A leucine near the start of a short target helix, ringed by side chains from the binder's two helices, marks the site we are about to study. The target is an SH3 domain-binding glutamic acid-rich-like protein from Clupeocephala, and the binder is a 91-residue minibinder. All structures here are computer models, and every effect on binding is predicted from them rather than measured.

The target reads: MIGSLFLSPLQVKKRQQAVVGFLESNRISFQEVDITNVEERRLWMYQHIPPEKHPDKGNPLPPQIFNGDCYCGDYEDFFQSKENNTVFTFLGLSSPPSVKV

The starting binder reads: NKVRKKKPPPPEYEPYRKILDKIVDKFLEIREKVLPFLAKILKKFGKKISKLILKIIKLIIKILEIIDKILIKIFDFLFNPGDADYIEINN

The two are predicted to dock like this:
């Protein structure tokens, strides 16, 4: 009844849009995958998320971000990467050409 | 891979998206304070809570639930977010 310890559906949708909005704004090509009725994709997702991020029950909370077979992270990881100015590295993308090491 | 994202609403709605985003943030902040407080009261007193107080608590929870549902519909309209469980970068 009282869901004070879980993210509301509204918060989940907000987090998904934050990631999608960033990708669209930076013209990064992506696709969204729904696992609701596709057991193969659900199993693939679990196999590619580190065991320490697996929930005790149910599916990991959206959004979960991948680049190919490599797990990038969840929303908290994405948010931290933006705070640290490492978001392109987090997504597995090359730094902008003007960046020098 | 099946794309489930609907076409995004026109860009002229951008000011309203920013306003809604702030409203949603504030509502979620309030919800995160109110719901744990109510849950604590219910656990602490159980059946010893008067019928009037219990009705008030249930009404508050219902109001928060209704607001959550309304905001979800407005958010879906203004942002048209997908229902996807994960995002795959196409690089």
């Amino acid at each position: 009844m009282i869901g004070s310890l879980f993210l509301s559906p509204l918060q989940v949708k907000k987090r998904q849009q934050a990631v999608v909005g960033f990708l669209e704004s930076n013209r990064i090509s992506f696709q969204e995958v729904d696992i609701t009725n596709v057991e193969e994709r659900r199993l693939w997702m679990y196999q590619h998320i580190p065991p320490e991020k697996h929930p005790d029950k149910g599916n990991p909370l959206p959004p979960q971000i991948f680049n190919g077979d490599c797990y990038c992270g969840d929303y908290e990881d994405f948010f931290q990467s933006k705070e640290n100015n490492t978001v392109f590295t987090f997504l597995g993308l090359s730094s902008p050409p003007s960046v020098k090491v | 891979n099946k794309v489930r994202k609907k076409k995004p609403p026109p860009p002229e709605y951008e000011p309203y998206r920013k306003i809604l985003d702030k409203i949603v943030d504030k509502f979620l902040e309030i919800r995160e304070k109110v719901l744990p407080f109510l849950a604590k009261i219910l656990k602490k007193f159980g059946k010893k809570i008067s019928k009037l107080i219990l009705k008030i608590i249930k009404l508050i929870i219902k109001i928060l639930e209704i607001i959550d549902k309304i905001l979800i519909k407005i958010f879906d309209f203004l942002f048209n977010p997908g229902d996807a469980d994960y995002i795959e970068i196409n690089n």

That leucine is target L10, and beside it the target's K13 and K14 form salt bridges with binder aspartates. Farther along, binder residues 85 to 89 form a strand that pairs with two target strands. All substitutions below are in the binder.

What is the effect of K5Y and E88L, given that binder K5 forms a salt bridge with target E24 and E88 pairs its backbone with target Q31? Neutral: predicted binding is essentially unaltered, and the start remains the running best. Y5 rests on target F30, while L88 keeps the backbone bond and leans on target Q31 and F66. The added packing may offset the lost salt bridge.

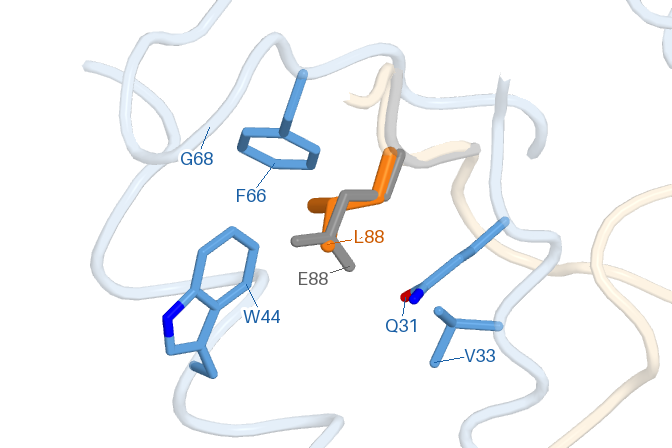
E88L is shown near target Q31, F66 and G68, with the old side chain gray, the new one orange and target residues blue. Throughout, dashed lines are the polar contacts of just the one model drawn; the discussion ignores those that don't recur across predictions.

Does binding survive N1Q and G82R, where binder N1 grazes target Q31 and R41, and G82 grazes target Q16 and E32? Yes, it is predicted to hold about level, and neither substitution is kept. Q1 finds no lasting partner, while R82 makes a salt bridge with target E32. An ion pair on a loop may repay little more than the cost of ordering it.

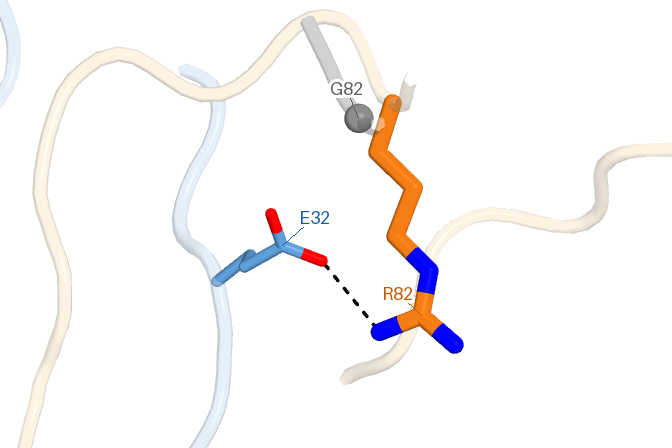
G82R is shown beside target E32.

How does a candidate with N1S, K2W and I89Q compare with the running best? Binder N1 and K2 only brush the target, whereas I89 lies against target L23, I28 and N67 and pairs with the backbone of target F66. It is predicted to bind worse and is dropped. No reliable pose emerges, so contacts cannot explain the loss. A polar glutamine in a largely hydrophobic spot is a reasonable suspect, though it is not tested alone.

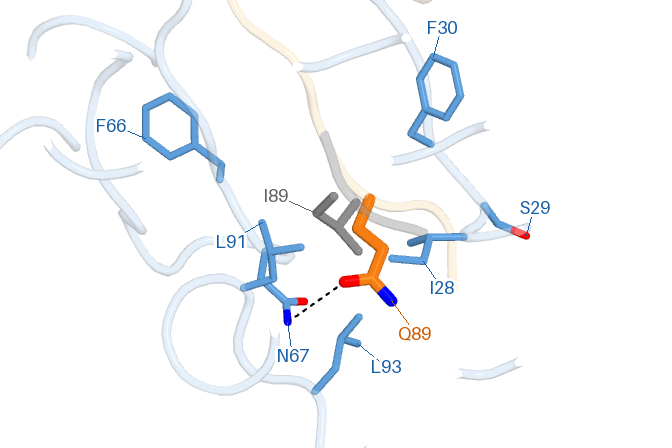
I89Q is shown among target I28, F66, N67 and L91.

How would you characterise K2P, K6R and E88Q together? Binder K2 skims target E32, K6 has no stable partner, and E88 pairs with target Q31. Favourable: predicted binding improves, and this becomes the running best. P2 hardly meets the target, but R6 hydrogen-bonds to target Q17 and forms salt bridges with target E24 and E32. Q88 adds a bond to the backbone of target G68, as does binder I89. Either the charge pairing or the better-fastened strand could be responsible.

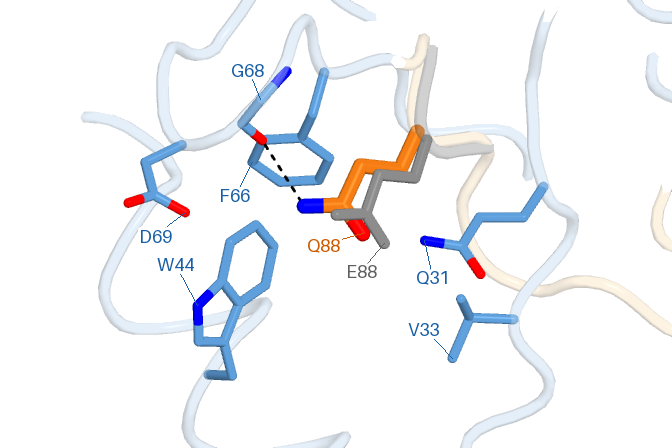
E88Q is shown with target Q31, F66, G68 and D69.

Does binding come through R31D and L71M intact, when binder R31 lightly meets target F6 and S8, and L71 rests on target L10? No, it is predicted to weaken greatly, and both are discarded. There is no trustworthy pose to inspect. Methionine may fit the target leucine less well, or the new aspartate may repel binder D68, which also lies near target S8.

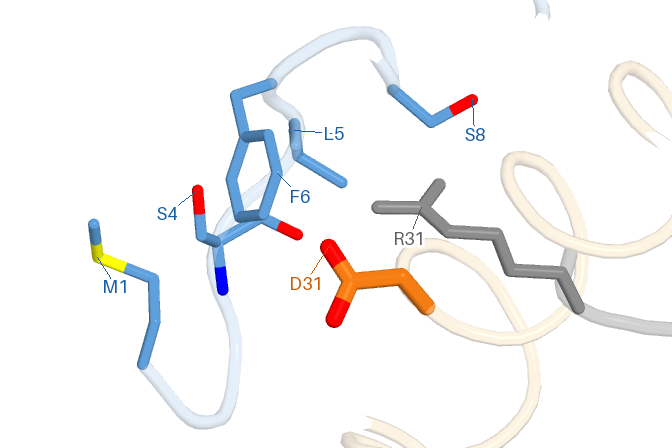
R31D is shown near target F6 and S8, with the variant laid onto the earlier design's pose.

Following N90L and N91Q, where does the binder stand? Its N90 hydrogen-bonds to target S29 and touches target F30, while N91 just reaches target N67. It is predicted to bind comparably, so the running best stays. L90 retains the backbone bond and lies along target S29, F30 and Q31, and Q91 remains peripheral. Backbone pairing may matter more here than the side chain.

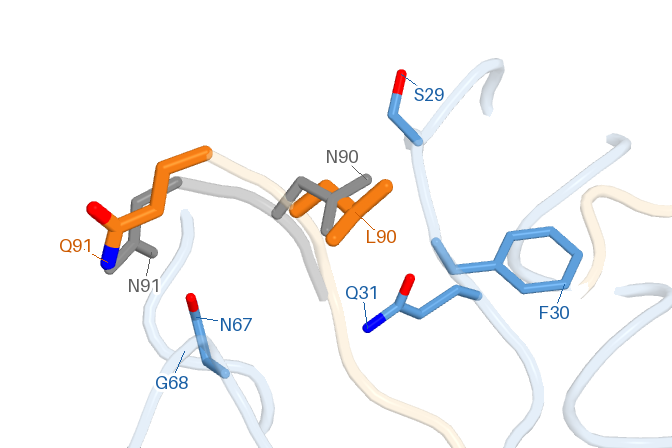
N90L and N91Q are shown with target S29, F30, Q31 and N67.

What do R4L, L38I and F79D do to binding? In the running best, R4 has a salt bridge to target E24, L38 has no regular contact, and F79 lies against target Q17. Predicted binding suffers, and the candidate is set aside. L4 makes a backbone bond to target E32, I38 grazes target I2, and D79 nearly loses target Q17. Giving up the salt bridge, the aromatic packing or both could account for it.

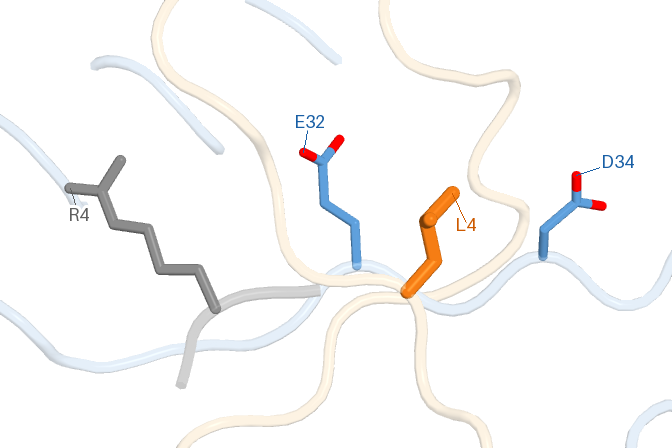
R4L is shown near target E32 and D34, with the old binder laid onto the new pose.

Does binding survive A84Y, which replaces an alanine that touches target E32 and V33 and bonds through its backbone to target Q16? Yes, and it is predicted to improve, giving a new running best. The tyrosine keeps that bond, adds one to the backbone of target Q16, and packs against target Q16, V20, E32 and P63. Since it comes alone, it earns the credit, probably by filling space that alanine leaves empty.

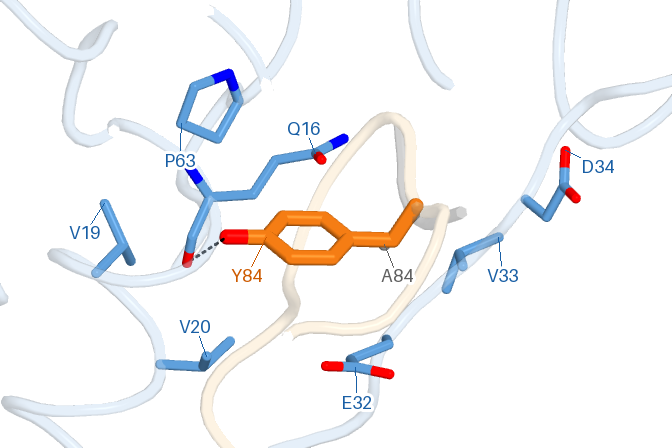
A84Y is shown among target Q16, V20, E32 and P63.

How does the binder compare after F75E, Y86K and Q88N? Its F75 lies across target K13, K14 and Q17; its Y86 nestles among target V33, I35, W44, M45, Q64 and F66; and its Q88 meets target Q31, W44 and G68. It is predicted to bind far worse, and nothing is kept. No dependable pose is found. Trading two well-packed rings for charges is the likely cost, since charged groups resist burial, but the blame cannot be divided.

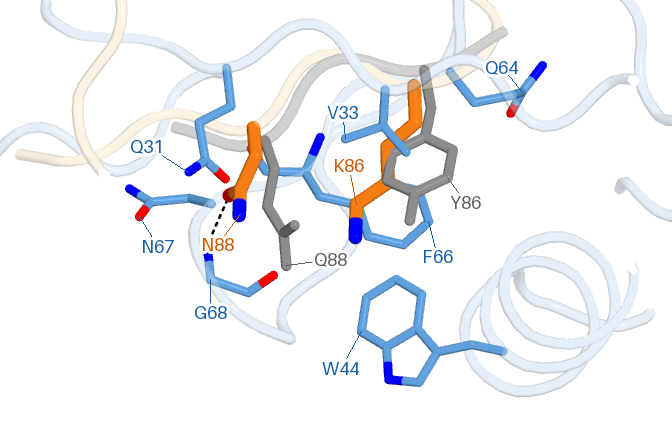
Y86K and Q88N are shown with target V33, W44, F66 and G68.

What should we expect of D68R, given that binder D68 hydrogen-bonds to target S8? The effect is strongly unfavourable: computed binding drops sharply, and the aspartate stays. The variant has no convincing pose, but consider the geometry. Target S8 sits just ahead of a helix, whose exposed backbone amides would welcome a small, negative acceptor. Arginine is long and positive.

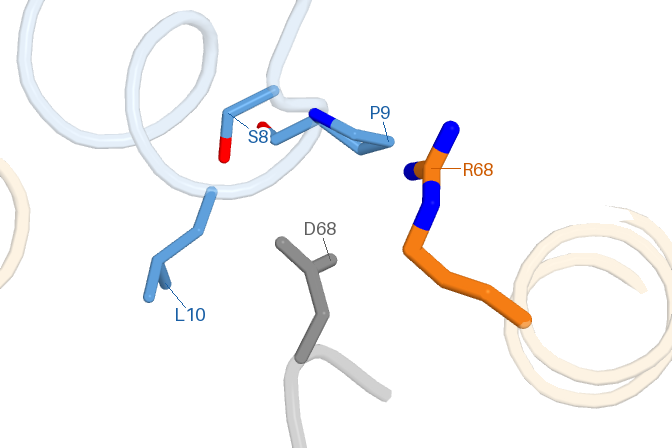
D68R is shown near target S8, P9 and L10, with the variant laid onto the earlier design's pose.

Does binding withstand V3F, D83E and Y84R? Binder V3 has no settled contact, D83 forms a salt bridge with target K13, and Y84 sits against target Q16, V20, E32 and P63. No, predicted binding weakens, and the running best stands. F3 reaches target Q31 and V33, and R84 gains a salt bridge with target E32 but loses target P63 and the bond to the backbone of target Q16. E83 leaves the lysine and approaches the like-charged target D34. These losses plausibly outweigh the gains.

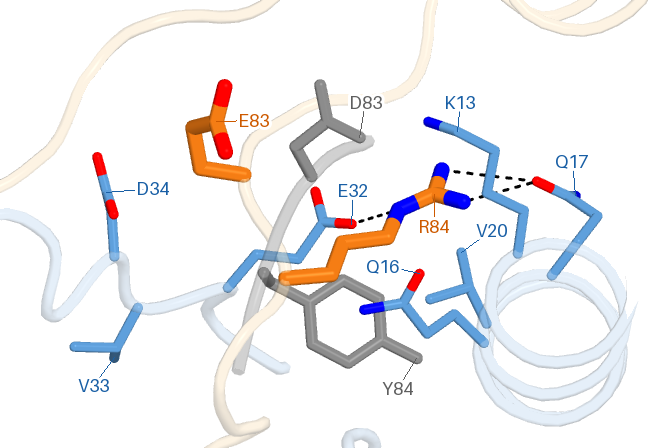
Y84R and D83E are shown with target K13, Q16, E32 and D34.

With F79Y and Y84I, which change the ring on target Q17 and that same tyrosine beside target Q16, how does the candidate measure up? It is predicted to bind worse and is not retained. Y79 still rests on target Q17, but I84 misses target V20 and P63 and lacks the tyrosine's extra hydrogen bond. That points toward position 84, without proving it.

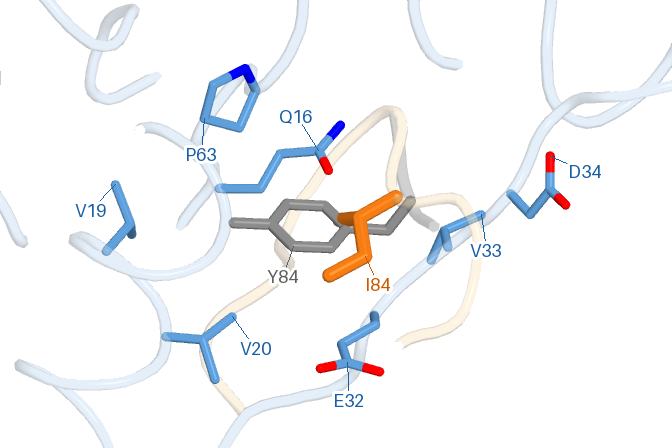
Y84I is shown among target Q16, V20, E32 and P63.

What is the effect of pairing F79Y with D83N, where binder F79 touches target Q17 and D83 pairs with target K13? Favourable: modelled binding improves, and both enter the running best. Y79 keeps its partner, while N83 only skims target K13, Q16 and D34. The contacts do not readily explain the gain, as a salt bridge disappears. Removing negative charge near target D34 may help, or the new hydroxyl may.

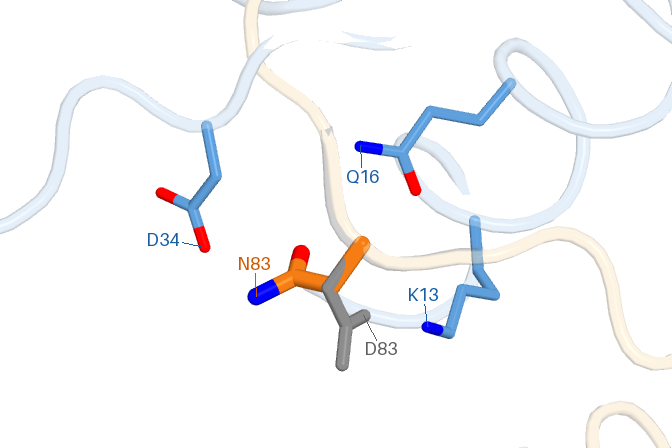
D83N is shown with target K13, Q16 and D34.

Does binding stay intact under Y84A, which takes the ring away from target Q16, V20, E32 and P63? No, it is predicted to weaken, so the tyrosine remains. Alanine keeps only its backbone bond to target Q16 and its contact with target E32. This mirrors the earlier A84Y result and supports the idea that the side chain fills useful space.

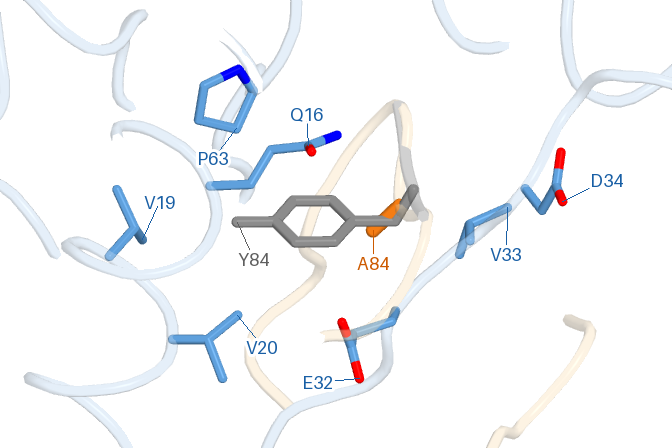
Y84A is shown among target Q16, V20, E32 and P63.

Following P36K and P81A, which replace a helix proline grazing target S4 and a loop proline resting on target Q17, how does the binder compare? It is predicted to bind better and becomes the running best. Neither new residue holds a steady contact, so the cause seems indirect. Removing a proline may regularise the helix or relax the loop. Elsewhere, binder P2 gains contacts with target D34 and V38, and binder R4 with target E32.

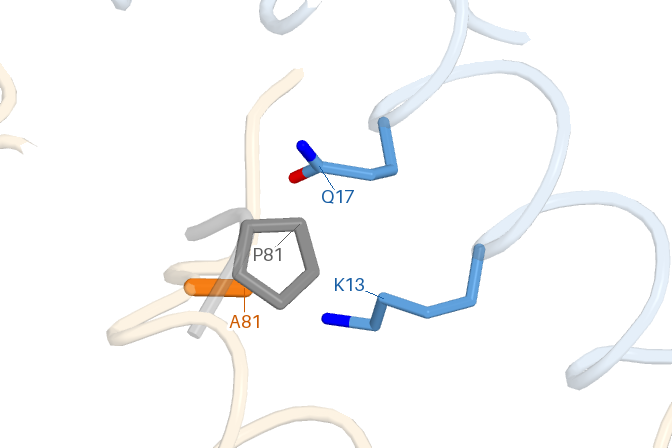
P81A is shown near target K13 and Q17.

How would you judge R4K with I72W, when binder R4 holds target E32 by both backbone and charge, and I72 fits against target P9, L10 and K13? Unfavourable: predicted binding suffers, and neither is adopted. W72 keeps the same neighbours, but K4 almost lets go of target E32, and binder R6 loses its salt bridge to target E24. A loosened charge network may be the cause, although the bulk of tryptophan cannot be excluded.

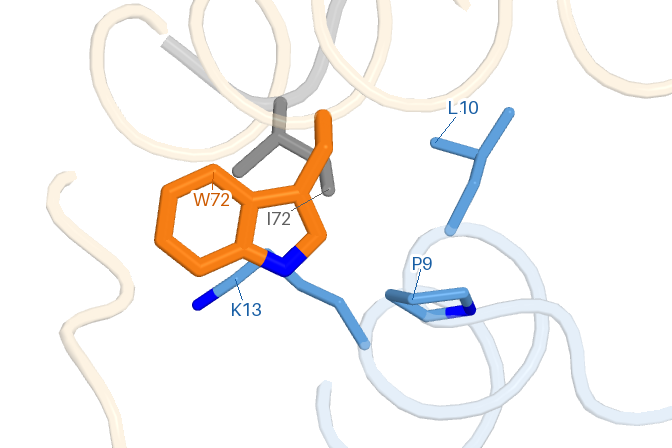
I72W is shown against target P9, L10 and K13.

Does binding survive D68L, now that binder D68 hydrogen-bonds to both target S8 and the backbone of target L10? No, it is predicted to weaken severely, and the aspartate is retained. Leucine makes no stable contact and the whole pose shifts, with binder P2 and R4 losing contacts too. Since arginine also fares badly, this position probably needs a compact hydrogen-bond acceptor.

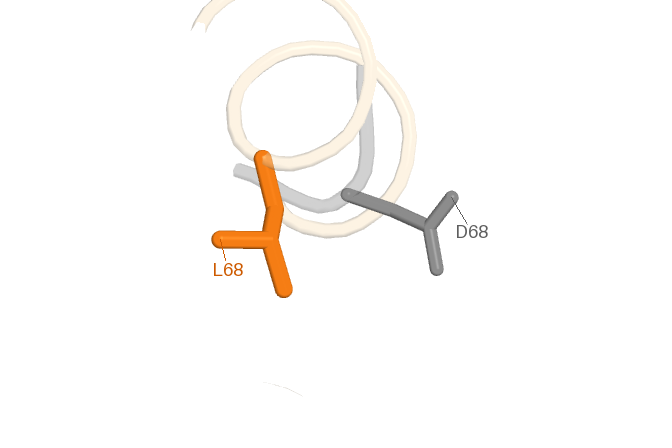
D68L is shown with the old binder laid onto the new pose and no target residue close enough to draw.

Where do L28W and Y86F leave the binder, given that its L28 touches target L10 and Q11 and its Y86 occupies the pocket around target W44? It is predicted to bind far worse, and the running best is unchanged. F86 keeps the tyrosine's contacts, whereas W28 exchanges target L10 for target L7, and binder F27 also loses target L10. Disrupted packing around that leucine looks the likelier cause, though the missing hydroxyl is not tested separately.

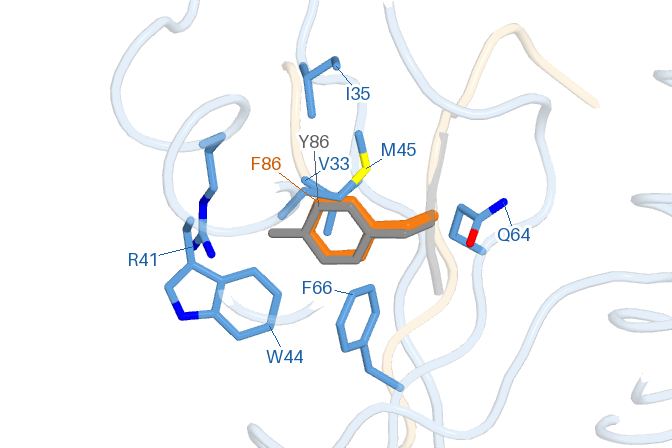
Y86F is shown among target V33, I35, W44, M45 and F66.

The best design overall carries K2P, K6R, P36K, F79Y, P81A, D83N, A84Y and E88Q. It is predicted to bind far better than the start, and its interface is modelled with confidence.

Its sequence is: NPVRKRKPPPPEYEPYRKILDKIVDKFLEIREKVLKFLAKILKKFGKKISKLILKIIKLIIKILEIIDKILIKIFDFLYNAGNYDYIQINN

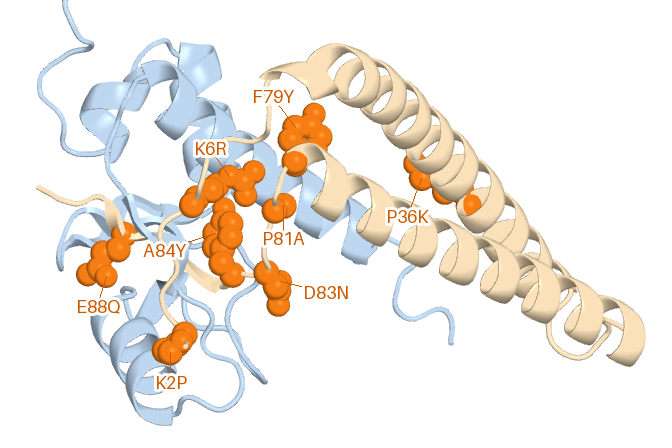
The whole final complex is shown with the target pale blue, the binder pale orange and the side chains that differ from the start as orange spheres.

So what does this target want? On the binder's helices, the predictions favor a hydrophobic collar of V24, F27, L28, L71 and I72 around target L10, with an aspartate at binder position 68 to hold target S8 and the start of the helix. Binder D25 and D76 answer target K14 and K13, and aromatic rings at 75 and 79 cover target Q17.

Along the binder's strand, they favor unbroken backbone pairing, tyrosine at 86 beside target W44, hydrophobic residues at 87 and 89, and tentatively glutamine at 88. Just before the strand, tyrosine at 84 is the best-supported gain. Arginines at binder positions 4 and 6 appear to suit target E24 and E32.

The predictions argue most directly against arginine or leucine at binder position 68 and against shrinking Y84. With less certainty, because those substitutions come in groups, they also discourage charges in place of the interface rings, a polar residue at 89, acidic residues at 31 or 83, and tryptophan in the collar around target L10.